# Side-chain replacements in a minibinder against TsaE

The target was the tRNA threonylcarbamoyladenosine biosynthesis protein TsaE from the PVC group.

Target sequence: MLSAGSKKISKFSSSLEETAEIGRSIAKDLAPGAIVAFFGDLGAGKTTLIKSLAAELTGIDPHEVSSPTFTYLHIYKGTGLVYHFDLYRLENATDFLERGFDEFFDAGGICLIEWAERIDPILPEHAHRIEIKHQDENNRIFTFYEKNHV

Starting binder sequence: MDRRSRRIRRRLRRALRASSDPLEALLSFAIAEFRRIEDPREIRRAFRAIAREFLDRPGGVLSLEELRRYYRALRRVFRAFEAERRRRRAR

This is the structural model for those sequences.
Amino acid sequence: MLSAGSKKISKFSSSLEETAEIGRSIAKDLAPGAIVAFFGDLGAGKTTLIKSLAAELTGIDPHEVSSPTFTYLHIYKGTGLVYHFDLYRLENATDFLERGFDEFFDAGGICLIEWAERIDPILPEHAHRIEIKHQDENNRIFTFYEKNHV
Amino acid sequence: MDRRSRRIRRRLRRALRASSDPLEALLSFAIAEFRRIEDPREIRRAFRAIAREFLDRPGGVLSLEELRRYYRALRRVFRAFEAERRRRRAR
């Protein structure tokens, strides 16, 4: 599905509803221990994507999902377990390690990481990389990076 | 940052400065440090100190791909020691 290599697949969304459906589609391909790293703009669509993704993974009400902002991390428990990071305010990868957040990569849940560029050098090799770009108020492009063959 | 972490970071800086092969120096240093530690939580703490010093170097000329490669190698070593120590404590 996703890669850190040169090959990529793009999906377009022209509404919040289409964005939510993309989130549900991503969720169906994930297993416990997966890491989904989001790169790109702060846009209204990112919140919708992550709400639908987390709700599908855990069975919780999407209205209970919100970006952590100042707390860096929200944990959702339901039929699945999700660690939702928002790293906008984090300075770098060493700060992430100092806070002990790297333990969540091995804790058996699914990590959803906003602003993953902050920790790019320490992202596990198996992390799914998703780039989000907005073209205007209602239009988003989601780019999924596929791994190159090793 | 605790006393062990400060000591580890200082000693790692010396080891890297003295070496023509930074990856080999990093991994050799990590193995030597982890061998001294029985508690898997302490091994994770040592791993973090090593990783932070390696990533914090302001004179770093390593590419992002080199940083990823070195970190992945270090983490593999850490995970091996951590797992072995957990098995010993579970007995």

All structures and binding effects were computed rather than measured, and may be in error.

(1) Carrying R52E+Y71F, the binder was predicted to bind far less readily than the starting design, which remained the reference. In that design, Arg52 on binder helix 3 lay against target Thr94, Leu97 and Glu98 and formed a salt bridge with Glu98, while Tyr71 on binder helix 4 rested on target Ile122. The candidate could not be placed reliably on the target. Repulsion between the new glutamate and target Glu98 was plausible, but the effects of the replacements could not be separated.

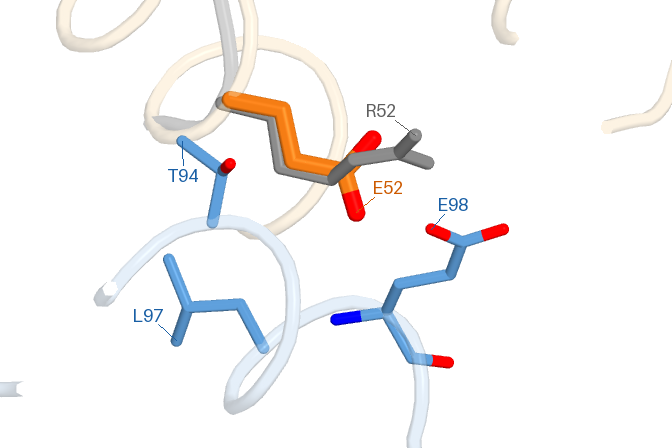
R52E overlaid on the reference pose near target Thr94, Leu97 and Glu98, with the old side chain gray, the new one orange and target residues blue. In every panel, a dashed line is a polar contact in that particular model; some don't hold up in repeat predictions, and the text doesn't count them.

(2) Once Y71H was introduced, the design became a far weaker binder in the prediction, and the reference was kept. No dependable pose showed what became of the contact between binder position 71 and target Ile122. The smaller, more polar histidine may have covered that hydrophobic side chain too poorly to support this version of the interface.

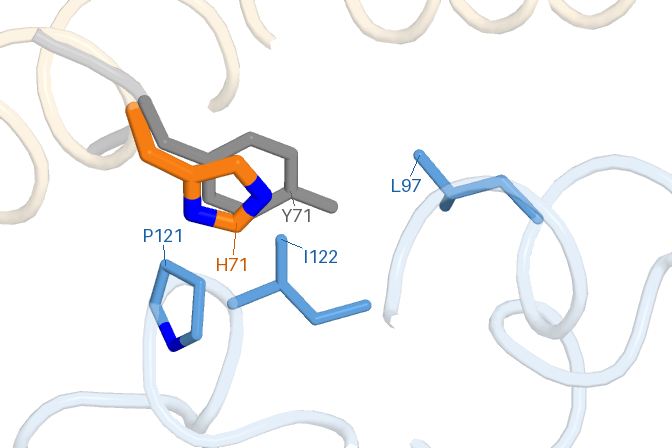
Y71H overlaid on the reference pose, with target Leu97, Pro121 and Ile122.

(3) When R52M was made, predicted binding went up sharply, and this candidate became the reference. Binder Met52 lay against target Thr94, Leu97 and Glu98, as the arginine had, but gave up the salt bridge to Glu98. This suggested that nonpolar packing mattered more here than charge pairing: methionine offered a long, flexible side chain without the cost of partly burying a charge beside a leucine.

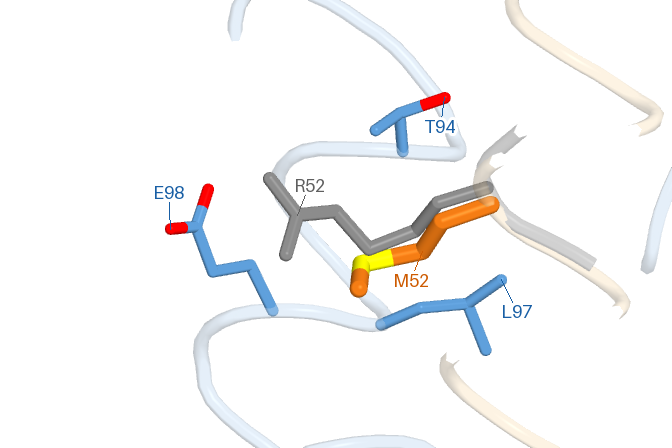
R52M, with target Thr94, Leu97 and Glu98.

(4) Against the target, the Y71H variant of the new reference was predicted to perform about on par with it, and was not retained. Binder His71 kept the contact with target Ile122. Further along helix 4, binder Arg75 gained packing against target Pro124, and binder Arg76 a salt bridge to target Glu125. The contrast with candidate 2 suggested that an interface containing Met52 could absorb a change that the starting one could not.

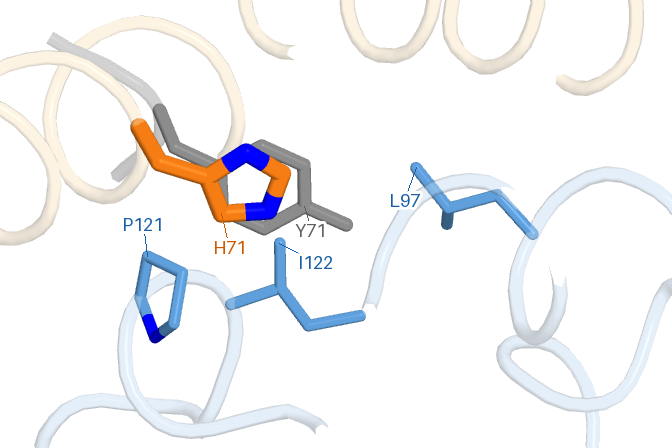
Y71H, with target Leu97, Pro121 and Ile122.

(5) In the presence of R44D+R75E, modelled binding appeared greatly diminished, and the pair was discarded. Arg44 on binder helix 3 had formed salt bridges with target Asp102 and Asp106 and leaned on Glu103, while binder Arg75 had also paired with target Asp106. The candidate had no reliable pose. Placing carboxylates opposite this acidic patch probably turned attraction into repulsion, although the share of each replacement was unknown.

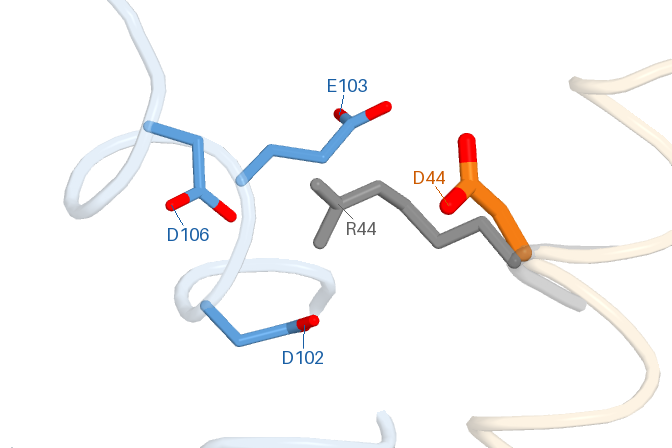
R44D overlaid on the reference pose, with target Asp102, Glu103 and Asp106.

(6) With R44F+R72K, the binder was expected to engage the target far less readily, so the reference stood. Binder Arg72 had hydrogen-bonded to the backbone of target Leu123 and touched Glu125, close to the positive charges of target Arg129 and Lys147. No trustworthy arrangement emerged for the candidate. Lysine preserved the charge at binder position 72, whereas phenylalanine could not reproduce the salt bridges of Arg44, making R44F the likelier, though unproven, cause.

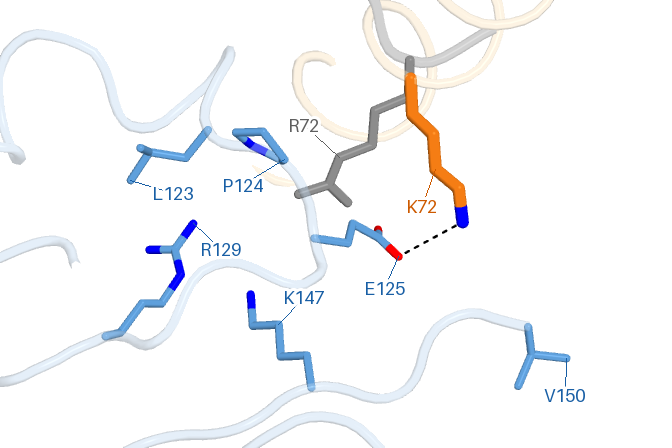
R72K, with target Leu123, Pro124, Glu125, Arg129 and Lys147.

(7) Once D56S+R68H was introduced, the design became a much weaker predicted binder and was set aside. Asp56 on binder helix 3 had hydrogen-bonded to and packed against target Thr94, whereas Ser56 made no lasting contact. On binder helix 4, His68 still touched target Pro121 but lacked the arginine's salt bridge to target Asp120. Serine probably had too little reach, and histidine too little reach or charge; either loss could have driven the decline.

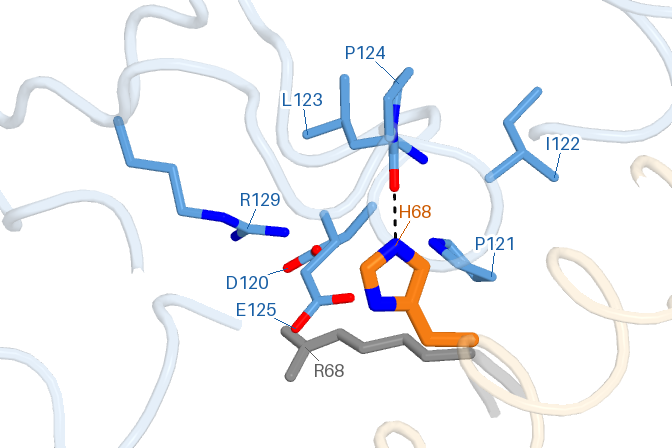
R68H, with target residues including Asp120, Pro121 and Arg129.

(8) When R48N was made, computed binding went down steeply, leaving the reference unchanged. Arg48 on binder helix 3 had packed against target Gly100, hydrogen-bonded to its backbone and formed salt bridges with target Asp102 and Glu103. The asparagine only grazed target Leu97 and Asp102, and binder Arg79 also lost its packing against target Asp106. A short, neutral amide seemed unable to serve both the target loop and the acidic helix beside it.

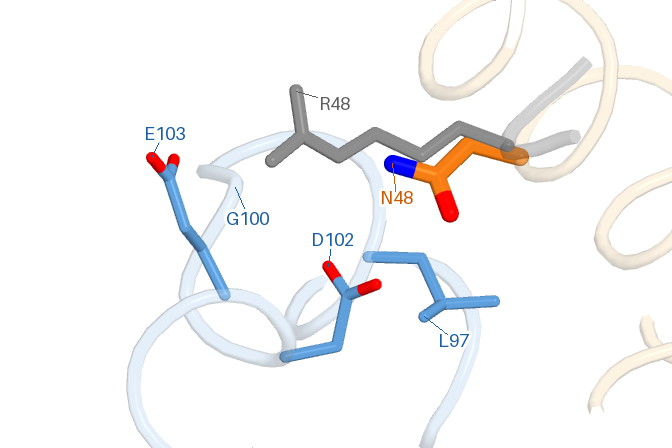
R48N, with target Leu97, Gly100, Asp102 and Glu103.

(9) Against the target, the R75P variant was predicted to perform far worse than the reference and was dropped. The replacement removed the side chain that had paired with target Asp106, and no credible pose was obtained. Proline also lacks the backbone amide hydrogen that a helix relies on, so distortion of binder helix 4 may have compounded the loss of charge.

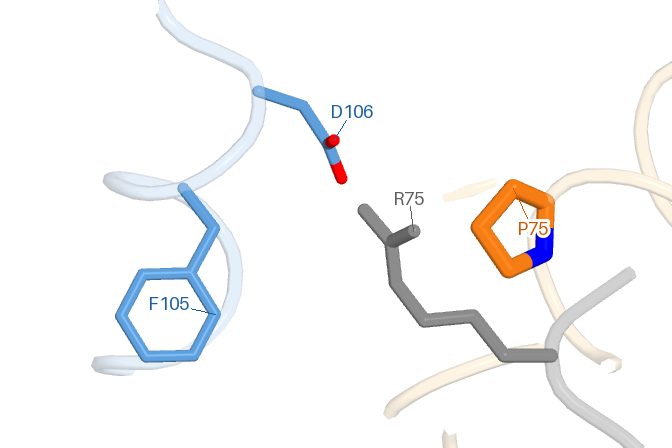
R75P overlaid on the reference pose, with target Phe105 and Asp106.

(10) In the presence of F47M+R68P, predicted binding appeared much reduced, and neither replacement was kept. Position 47 on binder helix 3 only brushed target Asp102, whether as phenylalanine or methionine. Binder Pro68 still met target Pro121, but the salt bridge to target Asp120 was gone, and binder Leu64 no longer lay against Pro121. These changes pointed to lost charge pairing and a disturbed helix 4, without excluding an effect of F47M.

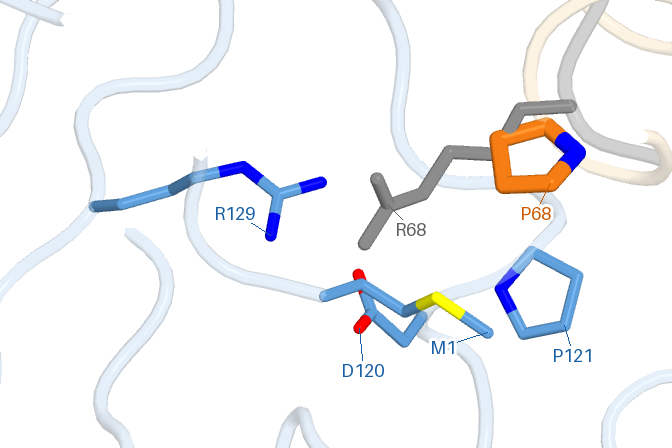
R68P, with target Met1, Asp120, Pro121 and Arg129.

(11) Bearing R48K, the binder was predicted to bind less readily, and the arginine was retained. Binder Lys48 preserved the salt bridges to target Asp102 and Glu103 but lost the packing and backbone hydrogen bond at target Gly100. Binder Arg79 again stopped packing against target Asp106. The decline was milder than with asparagine, suggesting that charge supplied part of the arginine's value and its longer reach and branched guanidinium group supplied more.

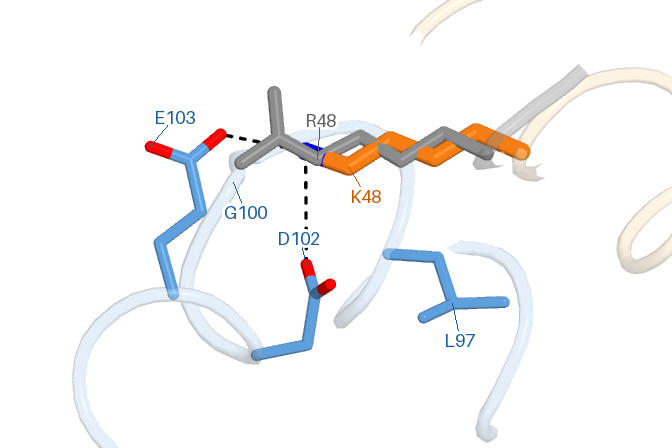
R48K, with target Leu97, Gly100, Asp102 and Glu103.

(12) Once R48S+R72Y was introduced, the modelled binder became far weaker, and the reference was kept. Binder Ser48 made only glancing contact with target Leu97. Binder Tyr72 hydrogen-bonded to the backbone of target Ile122 and lay across Ile122, Leu123 and Pro124, while binder Arg68 gained a hydrogen bond to the backbone of target Asp120. Given the other results at position 48, losing Arg48 probably outweighed any benefit from these contacts, although R72Y was not examined alone.

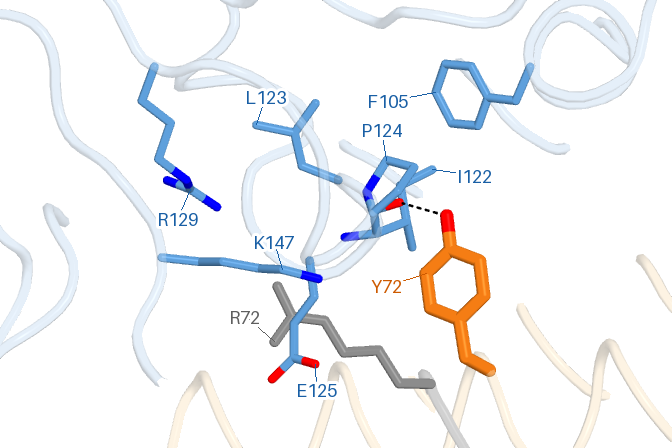
R72Y, with target residues including Ile122, Leu123, Pro124 and Glu125.

(13) When P58M was made, predicted binding went up, and the candidate became the reference. Neither proline nor methionine at this position of binder helix 3 held a contact with the target. Elsewhere, binder Leu67 gained packing against target Pro121 and binder Arg76 a salt bridge to target Glu125, while binder Asp56 lost its packing against target Thr94. The benefit therefore seemed indirect, perhaps arising from a more regular helix once the proline was removed.

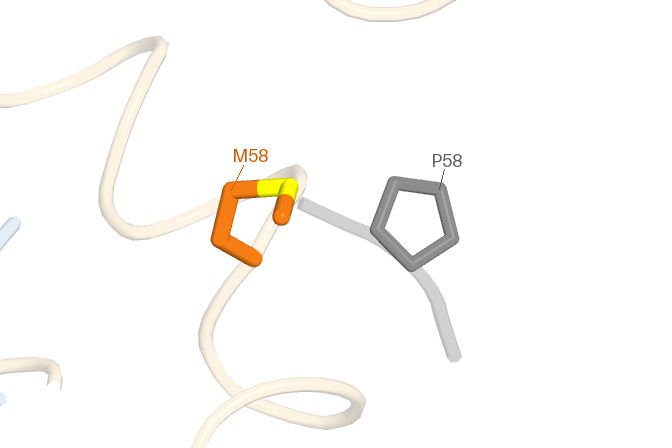
P58M, with the earlier binder overlaid on the candidate's pose and no target residue near enough to draw.

(14) Against the target, the Y71H+R72A variant performed better than the reference in the prediction and replaced it. Binder His71 stayed against target Ile122, and binder Ala72 still touched target Glu125 without placing a positive charge near target Arg129. Binder Leu55 and Arg75 gained packing against target Ala93 and Pro124, respectively, whereas binder Leu67 and Arg68 lost theirs against target Pro121. Relief of repulsion by R72A was a reasonable explanation, since Y71H alone had not helped earlier designs, but neither replacement was isolated in this background.

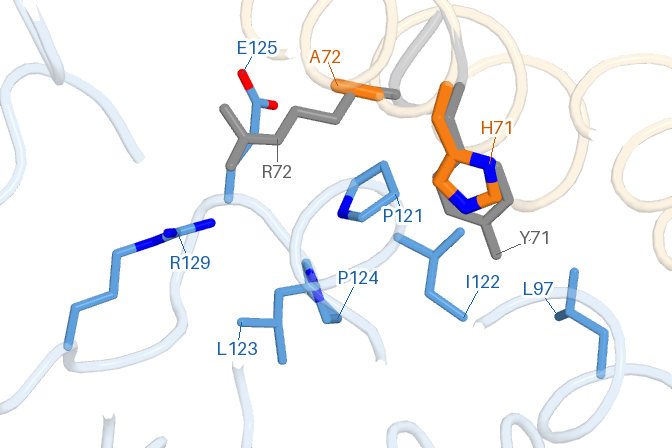
Y71H+R72A, with target residues including Ile122, Pro124, Glu125 and Arg129.

(15) In the presence of R79P, computed binding appeared strongly diminished, and the replacement was not carried forward. Arg79 on binder helix 4 had lain against target Asp106 and formed a salt bridge with it, whereas Pro79 made no persistent contact. Binder Arg48 also lost its hydrogen bond to the backbone of target Gly100. The missing charge, strain in the helix or both may thus have unsettled the wider interface.

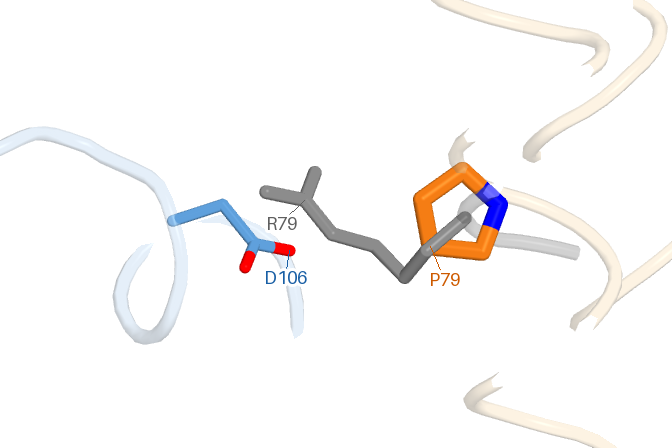
R79P, with target Asp106.

(16) Carrying R48Q, the binder was expected to bind far less readily, and the reference stood. Binder Gln48 touched and hydrogen-bonded to target Asp102, but the salt bridges to target Asp102 and Glu103 and the contacts with Gly100 disappeared. A neutral polar side chain again seemed a poor substitute for arginine, even when long enough to hydrogen-bond to the acidic patch.

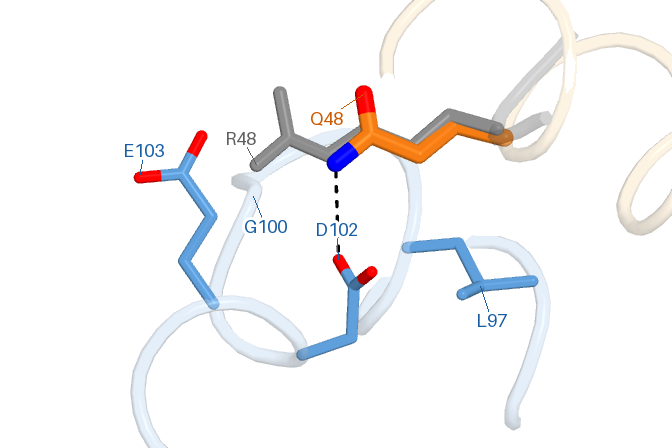
R48Q, with target Leu97, Gly100, Asp102 and Glu103.

(17) Once R44L was introduced, the design became a far weaker predicted binder and was not retained. Leucine could not replace the salt bridges from binder Arg44 to target Asp102 and Asp106, and the candidate had no well-defined pose. This single replacement indicated that Arg44 mattered in its own right, consistent with the paired replacements that had put aspartate or phenylalanine there.

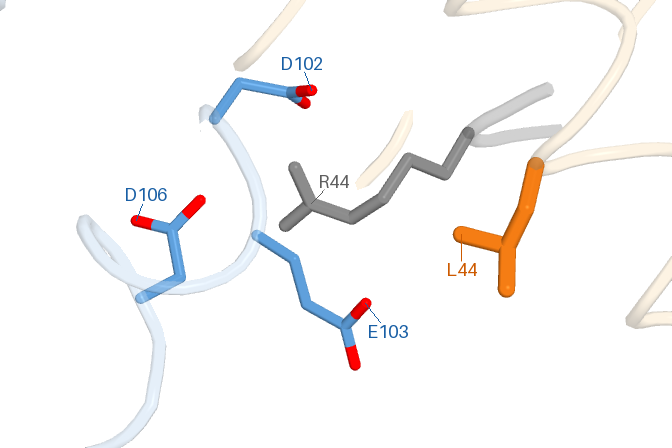
R44L overlaid on the reference pose, with target Asp102, Glu103 and Asp106.

The best design overall was candidate 14, which differed from the start by R52M+P58M+Y71H+R72A. It was predicted to bind far better than the starting design, and its interface was modelled with confidence.

Final binder sequence: MDRRSRRIRRRLRRALRASSDPLEALLSFAIAEFRRIEDPREIRRAFRAIAMEFLDRMGGVLSLEELRRYHAALRRVFRAFEAERRRRRAR

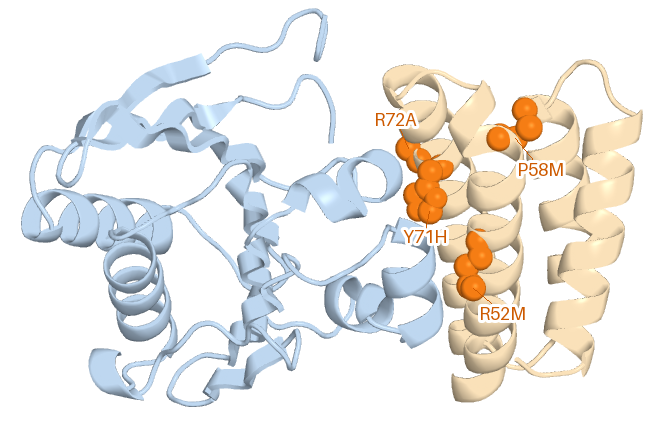
The whole final complex, with the target pale blue, the binder pale orange and the side chains that differ from the start as orange spheres.

The predictions favored a binder whose helices 3 and 4 presented arginines to the target's acidic Asp102, Glu103 and Asp106. Binder Arg44 and Arg48 had the clearest support, and even lysine fell short at position 48, where arginine also reached the backbone of target Gly100. Binder Arg75 and Arg79 paired with target Asp106, binder Arg68 with target Asp120, and binder Asp56 hydrogen-bonded to target Thr94. The evidence for keeping these was less direct, because it came from prolines or paired replacements.

Beside this charged patch, the predictions favored a flexible nonpolar side chain, methionine, at binder position 52 against target Thr94, Leu97 and Glu98. Binder Leu55 and Leu64 covered target Pro121, and binder Arg76 paired with target Glu125, although none of these was varied. Target Ile122 accepted tyrosine at binder position 71, or histidine once Met52 was present. The best design combined that histidine with a small, neutral Ala72 and had methionine in place of proline at position 58. The changes to avoid were neutral or acidic replacements for the arginines facing the acidic patch, prolines within the contacting helices and, more tentatively, a positive charge at binder position 72 near target Arg129.